Researcher: The target is an ACT domain-containing protein from Aliidongia. Its site is a beta sheet's face and edge, with a neighbouring helix and loops.

Target sequence: MSTDTVRLDADRVALLEQAQLEQTQTVTACFAVRAAADPGSLPRILELFAKRGLVPSSVQARLTGGAESALSVDLQVGGMEPALVEVVAESLRQIWVVERVLTAEVLPARVA

Starting minibinder: GEEEEERIMRFSFTADQGDDEDRELFEELQPRFERAARSGLSEEEVLEIIRSALAESGRSSRFVPFFLEFFERIIEFLFSPQ

Computed backbone of the complex, before any changes:
């Protein structure tokens, strides 16, 4: 029993490496949404993220288009599984005010 | 594998309807962006490739600025220092 401490460090490293591998599939998802300039557009877009327990790291919304106003919403969400990104993007597209959805999935940079 | 570069990216485009021209534009831009991003080019060089590709496409869809802003934002994210 007196030497278990030394082996704990090696075992802990192995467990951390396994946890790291299991999390290497998560991405930062960048969503760009073009929607009608309607008072309900932004709340409905944000609700999709809230319903799934997702907290964006960045949300920017602005009116664009001049005479034909449109709402552009940009969201960044870290730590997403790629399959969930696809589901959220399709859900966004099904909102009746949403015209276009673009997504990009970016892996975290790895430090060697 | 296919995920060799440092930041492996997947892009998607979804639209309500009447999107044939926009989908074609997206399908033209996305591989050019991916190649540029993997080529060791600077942020400005990748931006110029995207801007030139849009200008060369000759498309006048009202969504062209939406695509440009999206790729510009992604480029800024990829090249941003911490």
């Amino acid at each position: 029993m007196s030497t278990d401490t030394v082996r704990l460090d090696a075992d802990r490293v192995a467990l951390l490496e396994q946890a790291q591998l299991e999390q290497t599939q998560t991405v930062t998802a960048c969503f760009a949404v073009r929607a009608a300039a309607d008072p309900g557009s932004l709340p409905r877009i944000l609700e999709l993220f809230a319903k799934r327990g997702l907290v964006p790291s960045s949300v920017q919304a602005r009116l664009t288009g001049g005479a034909e106003s449109a709402l552009s919403v940009d969201l960044q969400v870290g730590g997403m599984e790629p399959a969930l990104v696809e589901v959220v993007a399709e859900s966004l597209r099904q909102i009746w005010v949403v015209e276009r959805v673009l997504t990009a999935e970016v892996l975290p940079a790895r430090v060697a | 594998g296919e995920e060799e570069e440092e930041r492996i990216m997947r892009f998607s485009f979804t639209a309500d309807q009447g999107d044939d021209e926009d989908r074609e534009l997206f399908e033209e831009l996305q591989p050019r962006f991916e190649r540029a991003a993997r080529s060791g080019l600077s942020e400005e060089e990748v931006l110029e490739i995207i801007r030139s590709a849009l200008a060369e496409s000759g498309r006048s869809s009202r969504f062209v600025p939406f695509f440009l802003e999206f790729f510009e934002r992604i480029i800024e994210f990829l090249f941003s220092p911490q």

Modeller: All structures and binding outcomes here are computed, and none is confirmed by measurement. Each step starts from the working design, the best so far. Residues are the binder's unless marked as the target's.

Researcher: Arg7, in the first helix, rests against target Val106. What is the expected effect of p.Arg7Val?

Modeller: It is expected to diminish binding. Val7 makes no steady contact, and Asp16 loses its hold on target Glu99 and Arg100. The long side chain may help seat the starting design.

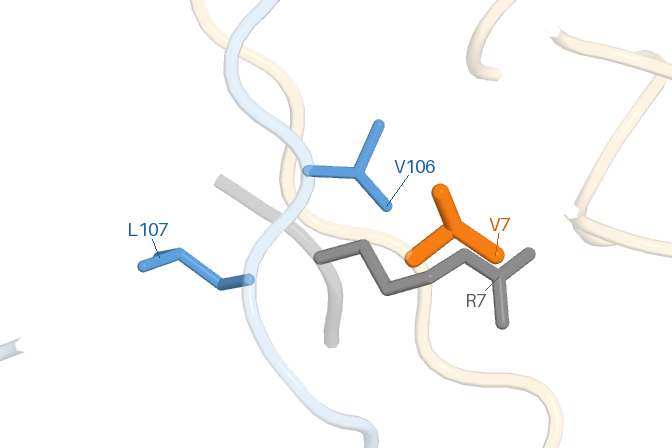
The change p.Arg7Val near target Val106 and Leu107, with the old side chain gray, the new one orange and target residues blue. Dashes in these pictures mark polar contacts in a single prediction; the description keeps to bonds found in a majority of the models.

Researcher: Loop residue Asp16 pairs backbones with target Glu99 and forms a salt bridge with target Arg100. True or false: p.Asp16Lys would outperform the working design.

Modeller: True, by prediction, and it is carried forward. Lys16 keeps the pairing, lies against target Trp96, Val98 and Glu99, and hydrogen-bonds to the backbone of target Arg93, Ile95 and Val98. Those carbonyls at the helix's end probably suit its positive charge, despite target Arg93's like charge nearby.

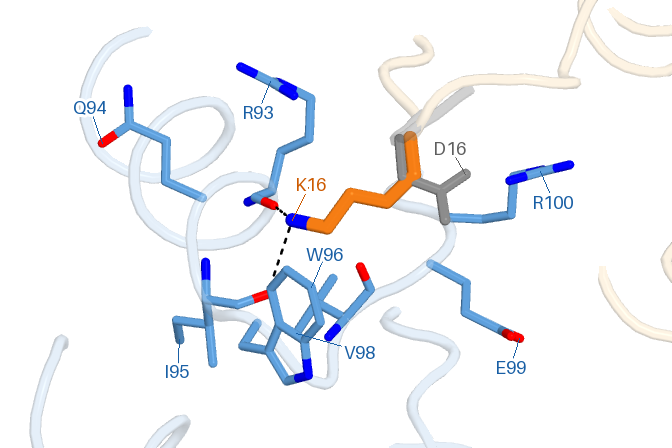
The change p.Asp16Lys beside target residues Arg93 through Arg100.

Researcher: In the fourth helix, Phe66 covers target Ala32, Val33, Arg34, Arg100 and Leu102, while Arg73 bonds with target Gln60 and Asp74. Would p.Phe66Lys with p.Arg73Gln help or hurt?

Modeller: They are predicted to hurt badly. The variant cannot be placed reliably, so its contacts are unknown. Burying lysine near two target arginines is a plausible cause, but neither change is isolated.

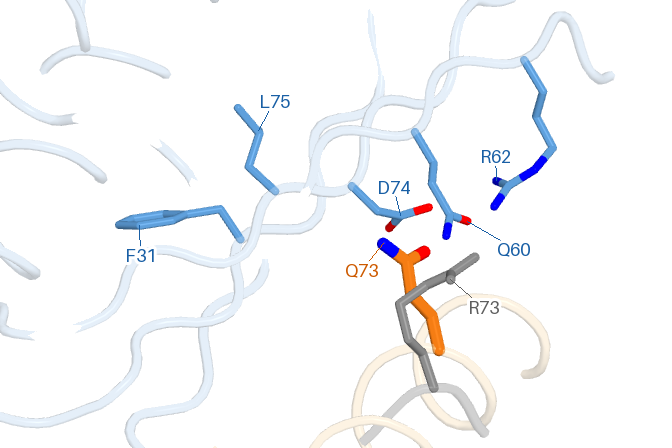
The change p.Arg73Gln, laid onto the earlier pose, near target Gln60, Arg62 and Asp74.

Researcher: Leu78, in the same helix, grazes target Val106. Does p.Leu78Val give better affinity?

Modeller: No, predicted affinity is poorer. Val78 sits more closely against target Val106, but Ala15, Lys16 and Phe63 each lose packing. Valine suits helices less well, which may disturb the fit.

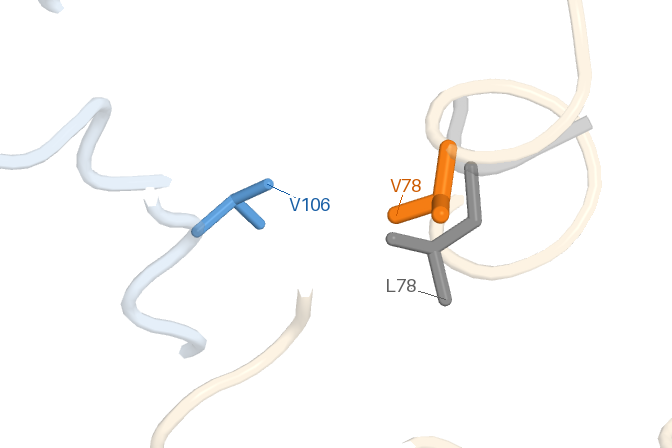
The change p.Leu78Val beside target Val106.

Researcher: Strand residue Arg10 forms salt bridges with target Glu86 and Glu105. True or false: with p.Arg10Lys, the binder no longer binds as well.

Modeller: False; it is predicted to bind about as well, and the working design stays. Lys10 keeps the bridge to target Glu86 and backbone pairing with target Glu105, which apparently suffices.

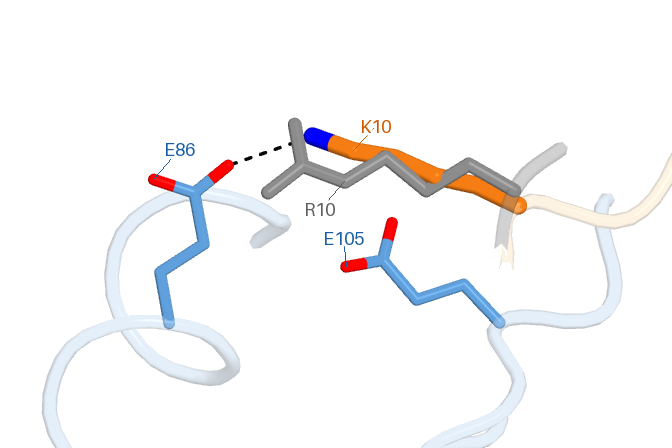
The change p.Arg10Lys with target Glu86 and Glu105.

Researcher: Ala15 ends that strand, against target Arg100. In short, what should p.Ala15Pro do?

Modeller: It is expected to diminish binding greatly. Pro15 only brushes target Arg93, and Arg7 and Met9 lose backbone bonds to the target. Proline's rigid ring probably distorts the strand.

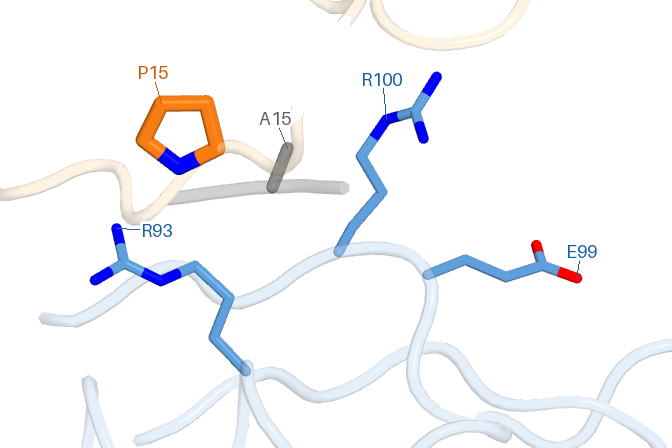
The change p.Ala15Pro near target Arg93, Glu99 and Arg100.

Researcher: Phe70, in the fourth helix, lies on target Ala32, Leu102, Thr103 and Ala104. True or false: p.Phe70Gly would outperform the working design.

Modeller: False, it is predicted to underperform. Gly70 hardly reaches the sheet, though Phe71 and Ile74 now meet target Leu102. Glycine likely leaves a hydrophobic gap and loosens the helix.

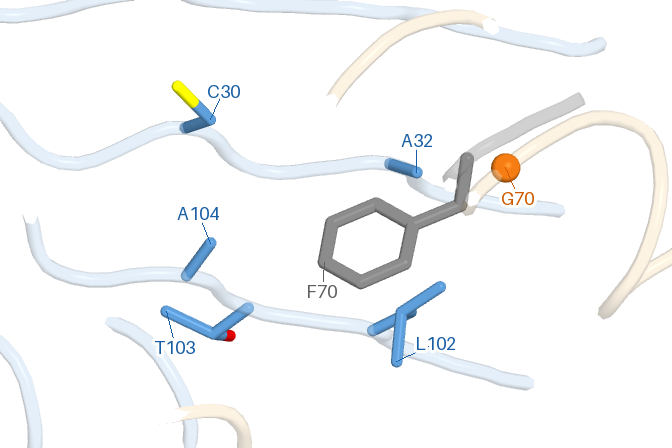
The change p.Phe70Gly over target Ala32, Leu102, Thr103 and Ala104.

Researcher: Arg7 now touches target Val106 and Ala109 and bonds to target Leu107's backbone; Phe66 still covers the sheet. Would p.Arg7Glu with p.Phe66Tyr help or hurt?

Modeller: They hurt severely in the prediction. Glu7 keeps little contact, and Met9 loses its pairing. Tyr66 hydrogen-bonds to target Ala32's backbone but no longer packs against target Ala32 or Val33. The hydroxyl may fit poorly, though either change could be responsible.

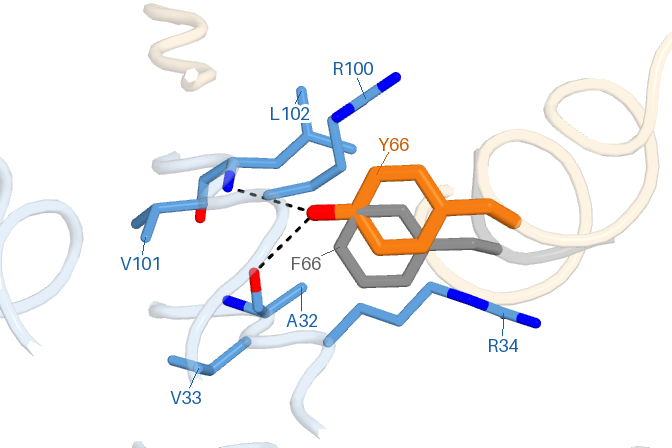
The change p.Phe66Tyr among target Ala32, Arg34, Arg100 and Leu102.

Researcher: Arg73 bridges to target Asp74 but sits near target Arg62. One helical turn along, Phe77 touches target Thr28, Gln76 and Val106. Does p.Arg73Trp with p.Phe77Leu give better affinity?

Modeller: Yes, predicted affinity is better, and both are carried forward. Trp73 spreads over target Cys30, Phe31, Ala32, Asp74 and Leu75, while Leu77 makes only glancing contact. Broader packing and less charge repulsion may explain it, but the credit belongs to the pair.

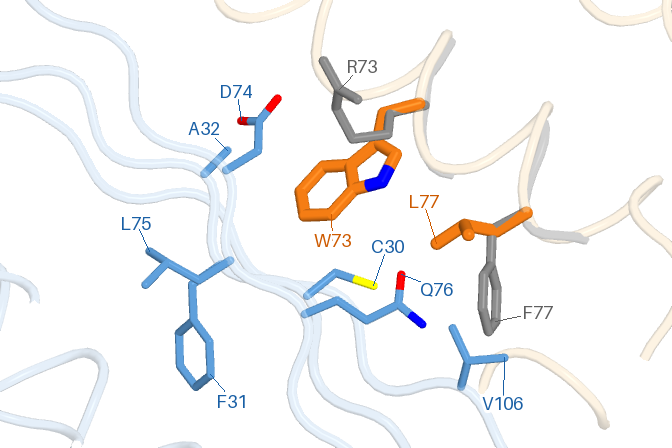
The changes p.Arg73Trp and p.Phe77Leu near target Cys30, Ala32, Asp74 and Gln76.

Researcher: Glu5, in the first helix, has no steady contact, and Arg10 pairs with target Glu105. True or false: with p.Glu5Lys and p.Arg10Lys, the binder no longer binds as well.

Modeller: False; modelled binding is about equal, and neither is kept. Lys5 stays free, while Lys10 keeps the pairing and adds a salt bridge with target Glu86, seemingly worth little.

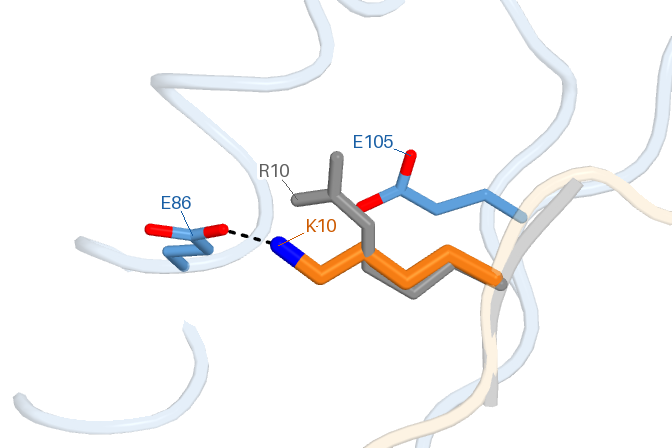
The change p.Arg10Lys beside target Glu86 and Glu105.

Researcher: Arg7 now only pairs backbones with target Leu107. What is the expected effect of p.Arg7Val in this setting?

Modeller: Essentially none is expected, so Arg7 stays. Val7 skims target Val106, and Ile8 takes over the pairing with target Leu107, although Met9 loses contacts. Unlike in the first step, arginine has no packing to lose, which may explain the difference.

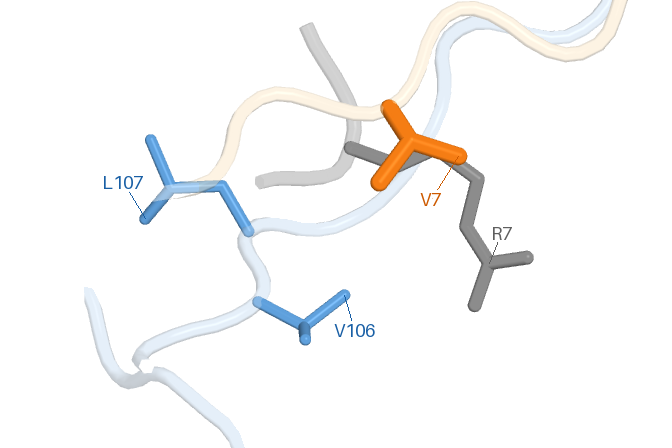
The change p.Arg7Val beside target Val106 and Leu107.

Researcher: Pro81, in the tail loop, has no lasting target contact. True or false: p.Pro81Phe would outperform the working design.

Modeller: False, it is predicted to fall far short. Phe81 gains contact with target Val106, while Trp73 loses target Leu75. These small shifts do not explain so large a drop.

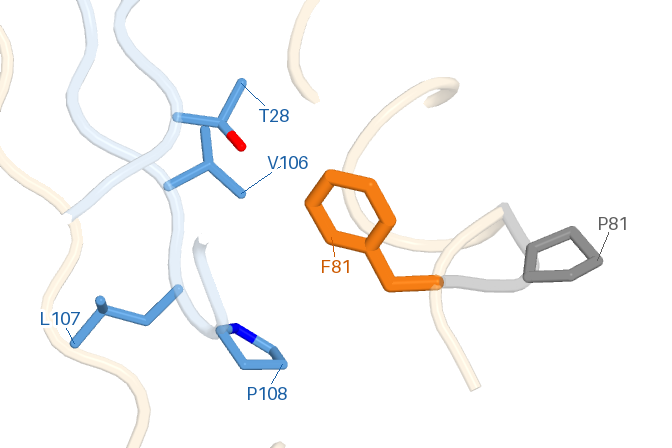
The change p.Pro81Phe near target Thr28 and Val106, with the old binder laid onto the new pose.

Researcher: Mid-strand, Ser12 holds target Thr103 through backbone pairing and a further hydrogen bond. Would p.Ser12Leu help or hurt?

Modeller: It is predicted to hurt greatly. Leu12 loses those bonds, and Arg7 and Met9 also come unpaired. A small polar side chain probably lets the strands lie together where leucine cannot.

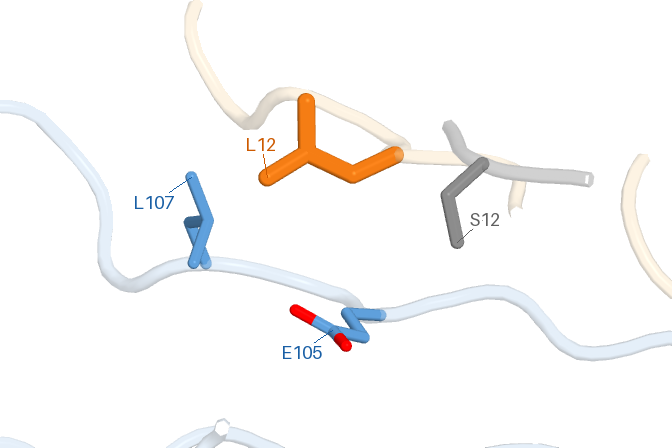
The change p.Ser12Leu near target Glu105 and Leu107, with the old binder laid onto the new pose.

Researcher: Phe63, early in the fourth helix, nestles against target Arg34, Glu99 and Arg100. Does p.Phe63His give better affinity?

Modeller: No, computed affinity is far poorer. His63 keeps only target Arg100, adding a hydrogen bond, and Arg62 loses its salt bridge to target Glu99. The carbon stretches of these charged target side chains seem to prefer a larger, nonpolar ring.

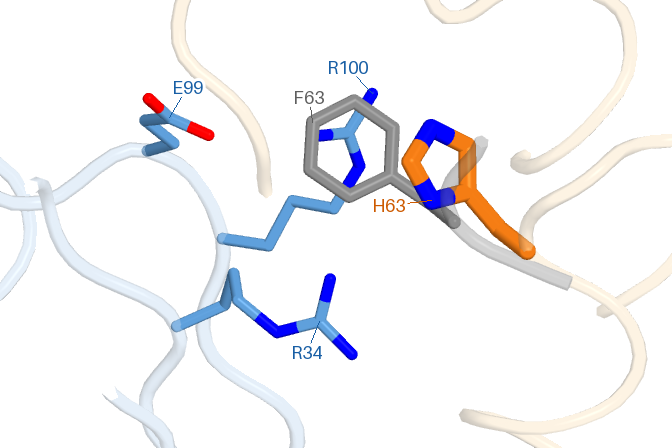
The change p.Phe63His among target Arg34, Glu99 and Arg100.

Researcher: Ala15 still touches target Arg100. True or false: with p.Ala15Leu, the binder no longer binds as well.

Modeller: True, predicted binding is much weaker. Leu15 keeps that contact, but Arg7 and Met9 lose their pairing while Ile8 gains one. Together with proline, this suggests the strand seats best with a small, ordinary residue here.

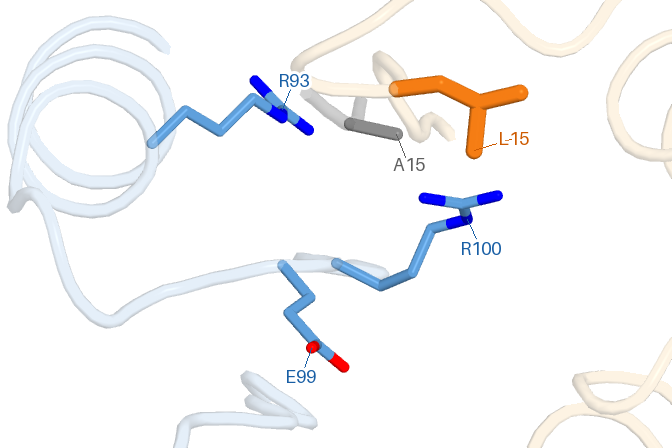
The change p.Ala15Leu near target Arg93, Glu99 and Arg100.

Researcher: Loop residue Arg62 bridges to target Glu99, beside Phe63 on target Arg34 and Arg100. What do you expect from p.Arg62Lys with p.Phe63Asp?

Modeller: Binding is expected to diminish sharply. The binder shifts, Lys62 loses the bridge, and Asp63 forms salt bridges with both target arginines. As with histidine, polar bonds seem a poor substitute for phenylalanine's packing, though Lys62 may contribute.

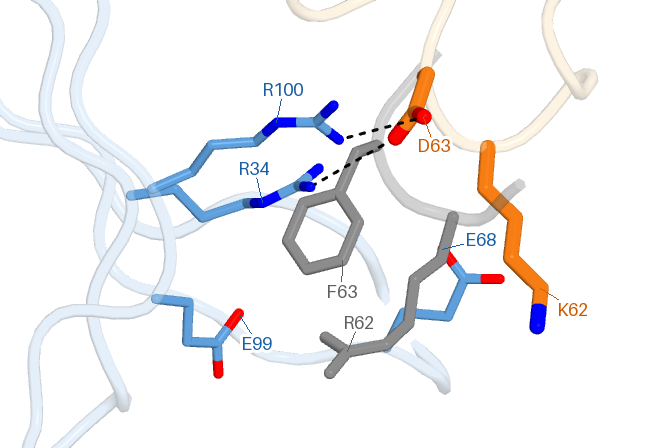
The changes p.Arg62Lys and p.Phe63Asp near target Arg34, Glu68, Glu99 and Arg100.

Researcher: Strand residue Phe13 touches target Arg100 and Leu102, and Trp73 covers the patch around target Cys30. True or false: p.Phe13Tyr with p.Trp73Arg would outperform the working design.

Modeller: False, it is predicted to underperform by far. Tyr13 keeps its packing and hydrogen-bonds to target Arg100. Arg73 reaches target Gln60 and Asp74 but abandons most of the patch. That loss plausibly matters, although tyrosine's effect is not separated.

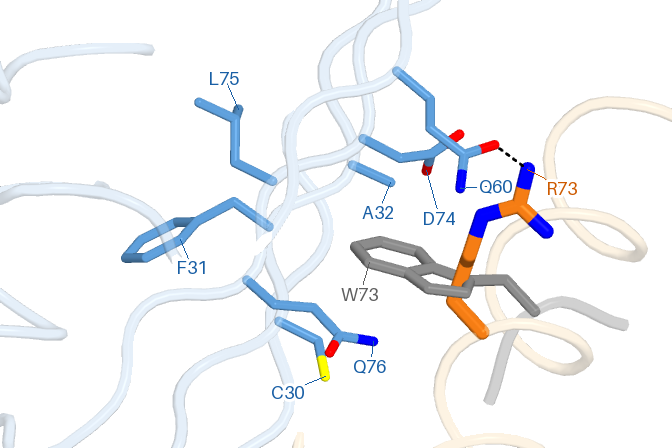
The change p.Trp73Arg near target Cys30, Ala32, Gln60 and Asp74.

Researcher: Which design is best overall?

Modeller: The best predicted binder carries p.Asp16Lys, p.Arg73Trp and p.Phe77Leu, and its interface is modelled with confidence.

Its sequence: GEEEEERIMRFSFTAKQGDDEDRELFEELQPRFERAARSGLSEEEVLEIIRSALAESGRSSRFVPFFLEFFEWIIELLFSPQ

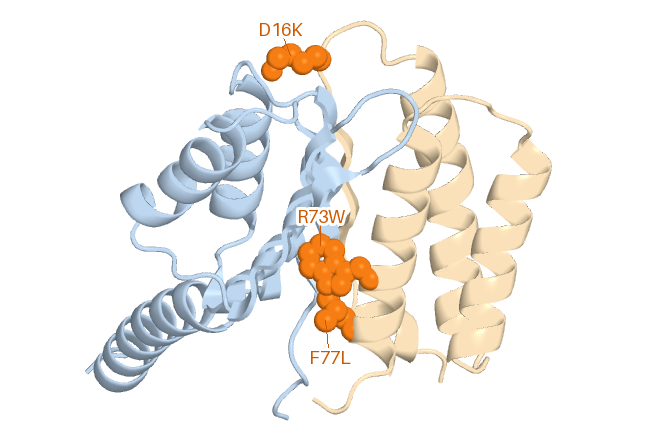
The whole final complex, with the target pale blue, the binder pale orange and side chains that differ from the start as orange spheres.

Researcher: What does this target want from a binder?

Modeller: The predictions favor a strand paired along the target's edge from Glu99 to Leu107, with small, polar Ser12, compact Ala15, and Lys16 reaching the backbone at the target helix's end. Position 10 accepts arginine or lysine.

Across the sheet's face, they favor a helix presenting Phe63, Phe70 and probably Phe66, plus Trp73 together with Leu77. They disfavor bulk or proline at position 15, leucine at 12, valine at 78 and phenylalanine at 81. They also weigh against trading the helix's aromatic packing for polar bonds, even where the target's charges look inviting.